Interviewer: The target is a STAS/SEC14 domain-containing protein from Maribacter, shown here as: MDIKFKRDQDFLYVDVVGSFDLDSFITLLRRIGSEDNDMIIIDATDLQGTDISYDIRYELVVAAKEYLNEETKYAVVWPPKDINNFIISNLNRFGVTIQIFPKLAKAKKWLLSLS

The starting design is a 65-residue minibinder: MTKREELLAALAILIKWSKEMIKQQAEKVKAAKKAGSELYKKYKRQYGHMKAGRKRAIAKYKALQ

Where do they meet?

Designer: Structures and outcomes alike are computed, so every verdict comes from a prediction and not an assay. The target's site is mostly helical, with hydrophobic Tyr54, Tyr58, Val61, Val62, Phe86 and Phe94 among acidic Asp55, Glu59, Glu66 and Glu70 and basic Lys65 and Arg93. Two binder helices lie against it. Each variant is built on and compared with the template, the best design so far.

Interviewer: What does binder Ala10 to Lys do?

Designer: Ala10, in the first helix, rests against target Lys65 and Phe94. The mutation is computed to be highly unfavorable. No reliable binding pose emerges, probably because a long, positive side chain fits poorly so close to the target's own lysine.

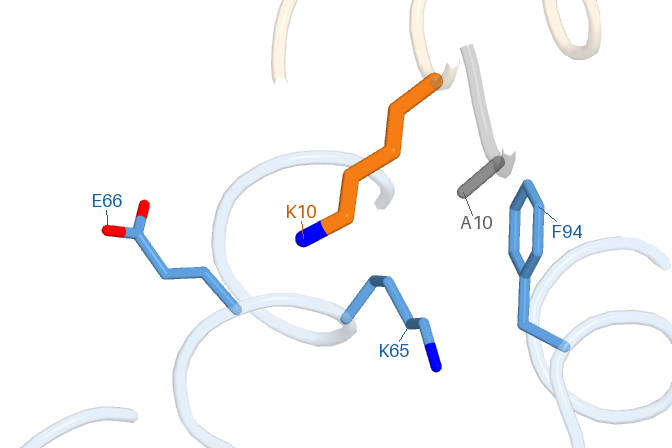
Binder Ala10 to Lys, with the old side chain gray, the new one orange, and target Lys65, Glu66 and Phe94 blue. Dashes in these pictures mark polar contacts in a single prediction; some don't hold up in repeat predictions, and the text doesn't count them.

Interviewer: And Gly53 to Val with Arg54 to Tyr, in the binder's second helix?

Designer: Gly53 grazes target Asp55 and Tyr58, and Arg54 leans on that same tyrosine. The pair is strongly disfavored by the calculation, and the binder's placement becomes uncertain. Valine may need room that glycine does not, though either mutation could be responsible.

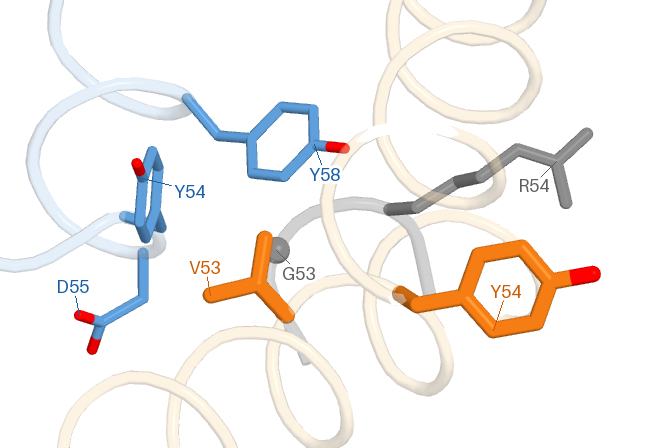
Binder Gly53 to Val and Arg54 to Tyr, with target Tyr54, Asp55 and Tyr58.

Interviewer: What about binder Glu6 to Lys with Arg45 to Lys?

Designer: Glu6 sits near the like-charged target Glu70, while Arg45 makes no lasting contact. The variant is inferior by the score. Lys6 only brushes target Lys65 and Glu70, and Lys45 stays unengaged. Binder Leu11 gains target Val62, but Leu14 loses target Phe86. Reversing the charge may just exchange one repulsion for another.

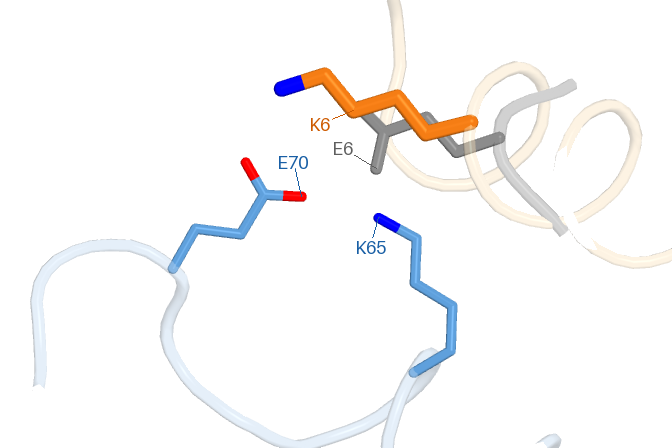
Binder Glu6 to Lys, with target Lys65 and Glu70.

Interviewer: How does Glu6 to Tyr with Leu14 to Met fare?

Designer: Binder Glu6 neighbors target Glu70, and Leu14, midway along the first helix, nestles against target Tyr58, Val61 and Phe86. The modelled interface deteriorates sharply, leaving no trustworthy pose. Leucine's shape may matter in that hydrophobic patch, but this pair cannot establish it.

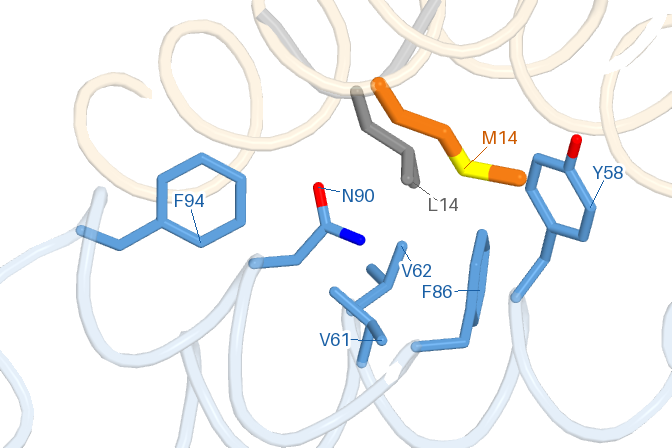
Binder Leu14 to Met, overlaid on the template's pose, with target Tyr58, Val61 and Phe86.

Interviewer: And Glu6 to Pro with Met21 to Ala?

Designer: Binder Glu6 is again beside target Glu70, and Met21, further along the first helix, covers target Tyr54 and Phe86. This variant is far inferior by the score and cannot be placed reliably. Proline could disturb the helix, and alanine could leave the aromatic rings uncovered.

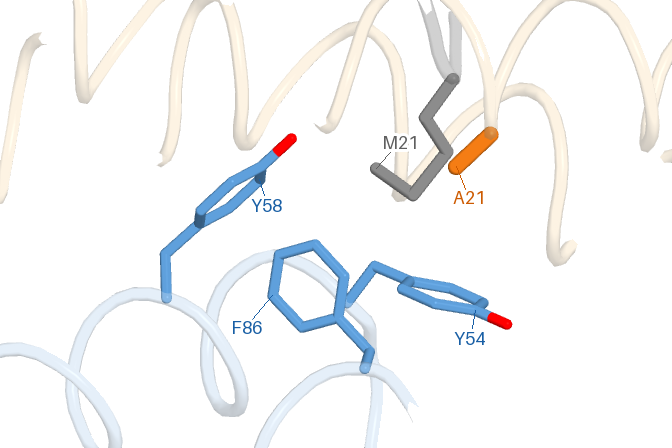
Binder Met21 to Ala, with target Tyr54, Tyr58 and Phe86.

Interviewer: What happens with His49 to Ile and Ala57 to Met, in the second helix?

Designer: Binder His49 touches target Ser53 and Tyr54 and shares a backbone hydrogen bond with Asp55, while Ala57 just reaches target Tyr58. The calculation strongly disfavors the pair. Ile49 meets target Tyr54 and Asp55, and Met57 settles against Tyr58. Among other shifts, binder Ser18 loses its hydrogen bond to that tyrosine, so the new packing may cost polar contacts.

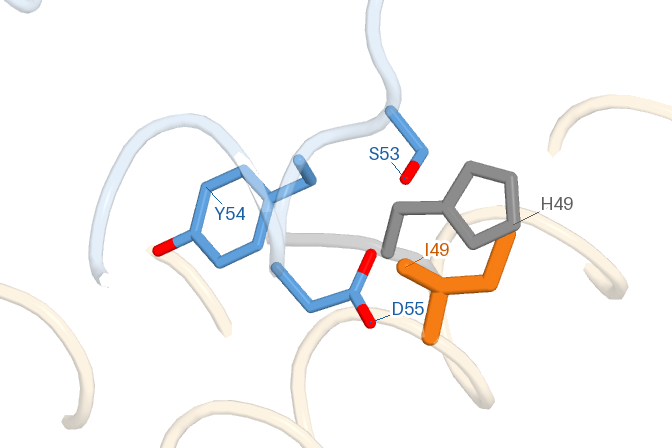
Binder His49 to Ile, with target Ser53, Tyr54 and Asp55.

Interviewer: And Leu7 to Lys with Trp17 to Gln, in the first helix?

Designer: Binder Leu7 lies against target Glu66, and Trp17 against target Arg93. Together the mutations are computed to be very unfavorable. Lys7 contacts target Val62, while Gln17 keeps target Arg93 and hydrogen bonds to Asn90. Binder Lys3 loses its hold on target Glu66, suggesting that the start of the helix is seated less well.

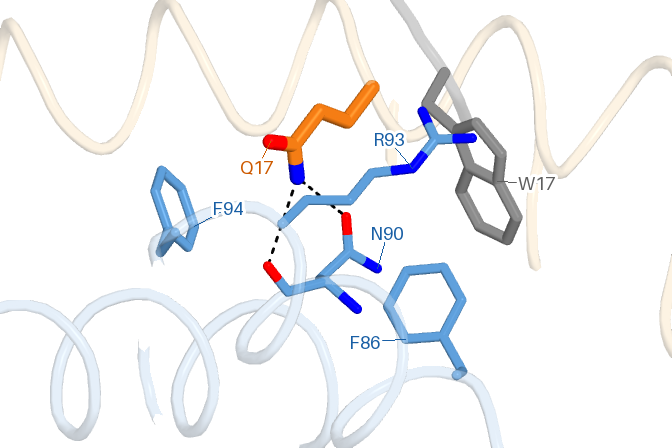
Binder Trp17 to Gln, with target Phe86, Asn90, Arg93 and Phe94.

Interviewer: What about binder Ala10 to Gly?

Designer: That removes the methyl group touching target Lys65 and Phe94. The modelled interface deteriorates greatly, with no dependable pose. Glycine probably sacrifices packing and helix stability. Taken with the lysine variant, this suggests a snug space suited to alanine.

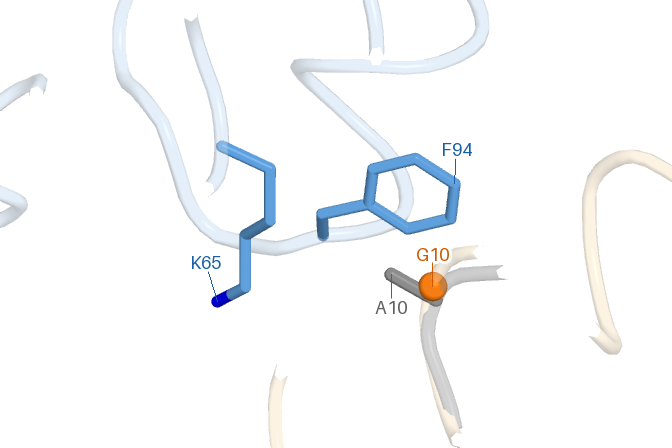
Binder Ala10 to Gly, overlaid on the template's pose, with target Lys65 and Phe94.

Interviewer: And binder Leu14 to Val?

Designer: Leu14 contacts target Tyr58, Val61 and Phe86. Valine is far inferior by the score, and the arrangement of the complex is uncertain. Greasiness alone seems insufficient, since valine is shorter and branches next to the backbone, which suits helices less well.

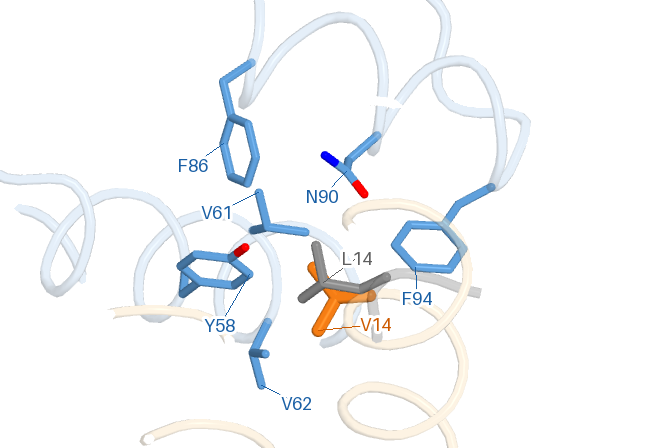
Binder Leu14 to Val, with target Tyr58, Val61 and Phe86.

Interviewer: What of Glu6 to Tyr with Gly53 to Tyr?

Designer: Binder Glu6 is close to target Glu70, and Gly53 skims target Asp55 and Tyr58. The combination is heavily disfavored by the calculation and yields no clear pose. Crowding at binder position 53 would fit the earlier valine there too, but neither variant isolates it.

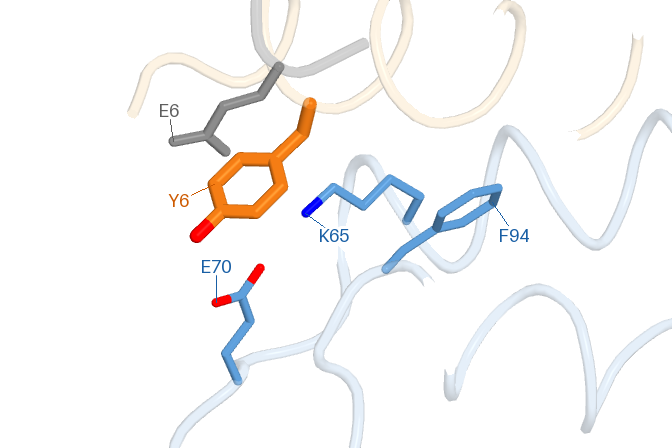
Binder Glu6 to Tyr, overlaid on the template's pose, with target Lys65, Glu70 and Phe94.

Interviewer: How about binder His49 to Phe?

Designer: His49 sits on target Ser53 and Tyr54, its backbone bonded to Asp55. The mutation is computed to be unfavorable. Phenylalanine touches all three without that bond. Binder Glu6 gains a salt bridge to target Lys65, and Leu14 loses target Val61. This partly polar edge may prefer a polar side chain.

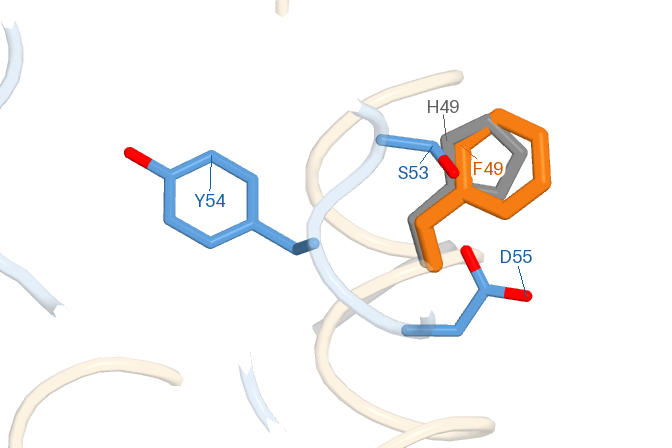
Binder His49 to Phe, with target Ser53, Tyr54 and Asp55.

Interviewer: And binder Trp17 to Asp?

Designer: Trp17 rests on target Arg93. The modelled interface improves, and this variant becomes the template. Asp17 forms a salt bridge with that arginine, which likely explains the gain. Binder Glu6 and Leu7 also engage target Lys65, and Leu11 reaches target Val62, although hydrogen bonds to target Tyr58 and some packing on Phe86 disappear.

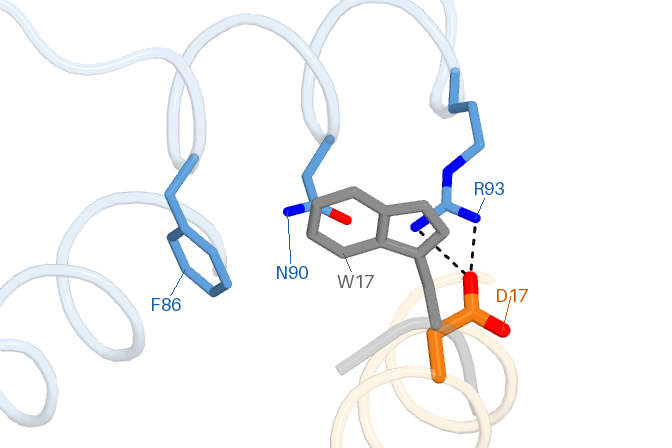
Binder Trp17 to Asp, with target Phe86, Asn90 and Arg93.

Interviewer: What about Leu7 to Met with His49 to Glu?

Designer: Binder Leu7 now touches target Lys65 and Glu66, and His49 touches target Ser53, Tyr54 and Asp55. The pair is favored by the calculation, so both join Asp17 in the template. Met7 additionally reaches target Val62. Glu49 hydrogen bonds to the backbone of target Tyr54, despite the nearby negative Asp55. Binder Ser18 and Met50 regain their hydrogen bonds to target Tyr58. Either mutation, or both, could supply the benefit.

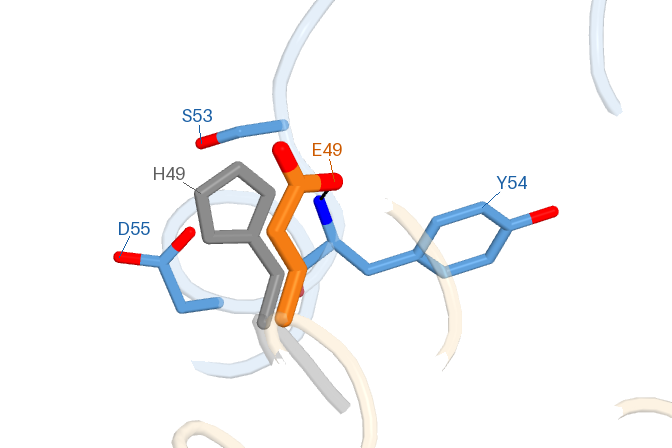
Binder His49 to Glu, with target Ser53, Tyr54 and Asp55.

Interviewer: And Met21 to Phe with Arg56 to Trp?

Designer: Binder Met21 covers target Tyr54 and Phe86, while Arg56, in the second helix, forms salt bridges with target Asp55 and Glu59. The variant is superior by the score, and both mutations carry forward. Phe21 keeps the same partners, and Trp56 spreads across target Tyr58, Glu59 and Val62. Broader aromatic packing plausibly outweighs the lost salt bridges, though the two contributions cannot be separated.

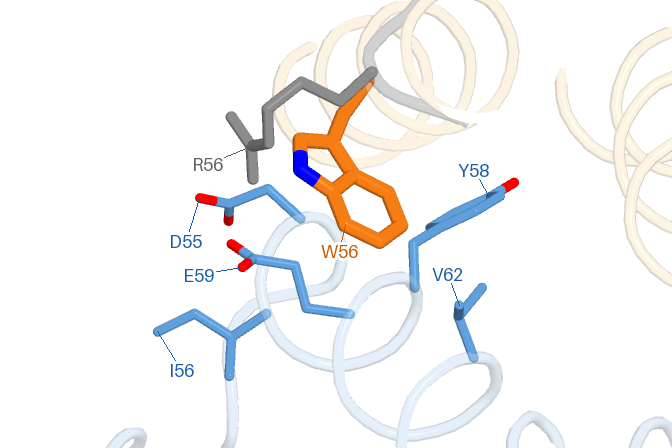
Binder Arg56 to Trp, with target Asp55, Tyr58, Glu59 and Val62.

Interviewer: How does Glu6 to Asp with Glu49 to Arg fare?

Designer: Binder Glu6 lies near target Glu70, while Glu49 contacts target Ser53 and hydrogen bonds with the backbone at Tyr54 and Asp55. The modelled interface deteriorates severely, and no convincing pose remains. Arginine cannot accept a hydrogen bond as glutamate's side chain does, which may matter, but the shorter Asp6 could also contribute.

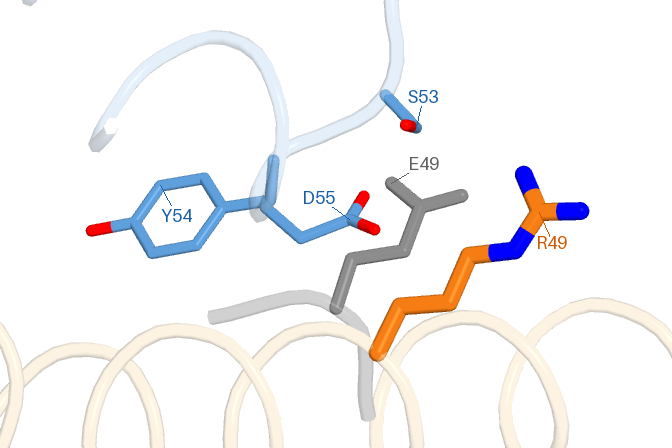
Binder Glu49 to Arg, with target Ser53, Tyr54 and Asp55.

Interviewer: And Leu11 to Trp with Ile13 to Gln, in the first helix?

Designer: Binder Leu11 grazes target Val62, and Ile13 presses against target Arg93 and Phe94. The pair is computed to be strongly unfavorable. Trp11 packs against the valine, while Gln13 keeps only the phenylalanine. Binder Met7 loses target Val62, and Phe21 loses target Tyr54. The bulky ring may displace the methionine, and glutamine may cover the hydrophobic surface poorly.

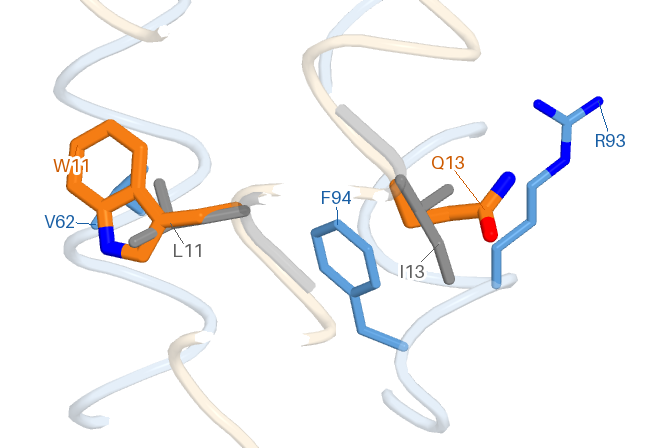
Binder Ile13 to Gln and Leu11 to Trp, with target Val62, Arg93 and Phe94.

Interviewer: What does binder Ala52 to Ser do?

Designer: Ala52, in the second helix, has only a glancing contact with target Asp55. The variant is about level by the score, so the template stays. Serine is just as peripheral, which probably explains the indifference.

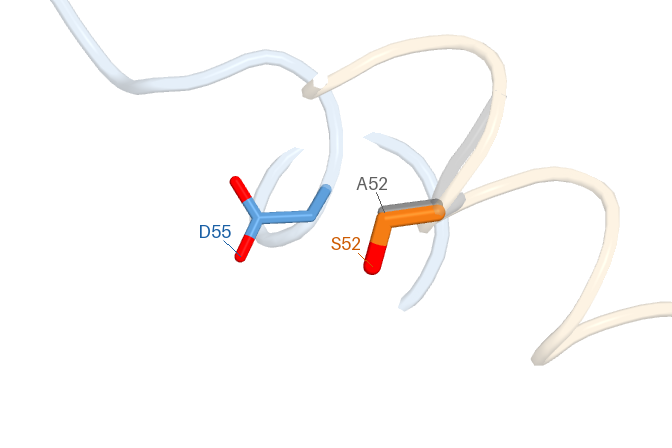
Binder Ala52 to Ser, with target Asp55.

Interviewer: And Leu14 to Ile with Gln46 to Ile?

Designer: Binder Leu14 now rests on target Tyr58, and Gln46, in the second helix, on target Tyr54. The calculation strongly disfavors this variant and gives no reliable placement. Isoleucine branches near the backbone, echoing the valine at position 14, although the loss of Gln46 may count too.

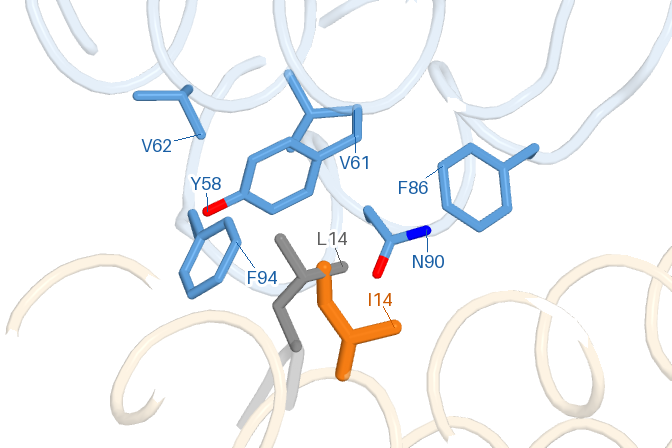
Binder Leu14 to Ile, with target Tyr58, Val61 and Phe86.

Interviewer: Which design comes out best overall?

Designer: The one combining Leu7 to Met, Trp17 to Asp, Met21 to Phe, His49 to Glu and Arg56 to Trp. It is far superior to the start by the score, and its interface is confidently predicted. Its sequence is: MTKREEMLAALAILIKDSKEFIKQQAEKVKAAKKAGSELYKKYKRQYGEMKAGRKWAIAKYKALQ

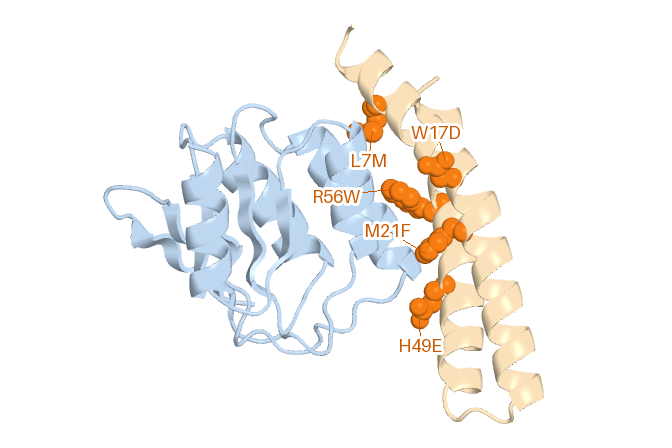
The whole final complex, with the target pale blue, the binder pale orange, and side chains that differ from the start as orange spheres.

Interviewer: So what does this target want from a binder?

Designer: On the binder's first helix, the predictions favor alanine at 10 against target Lys65 and Phe94, leucine at 14 against target Tyr58, and aspartate at 17 facing target Arg93. Single mutations support each of these. The best design also keeps hydrophobic Ile13 on target Phe94 and Ser18 hydrogen bonded to target Tyr58.

Evidence from pairs favors methionine at binder position 7 reaching target Val62, glutamate at 49 bonding to the target's backbone, and aromatic rings at 21 and 56 over target Tyr54, Phe86, Tyr58 and Val62.

The predictions argue against lysine or glycine at binder position 10, branching near the backbone at 14, and hydrophobic residues at 49. Less certainly, since these mutations come in pairs, they disfavor arginine at 49, added bulk at 11 or 53, glutamine at 13, and replacing Glu6, despite its like-charged neighbor on the target.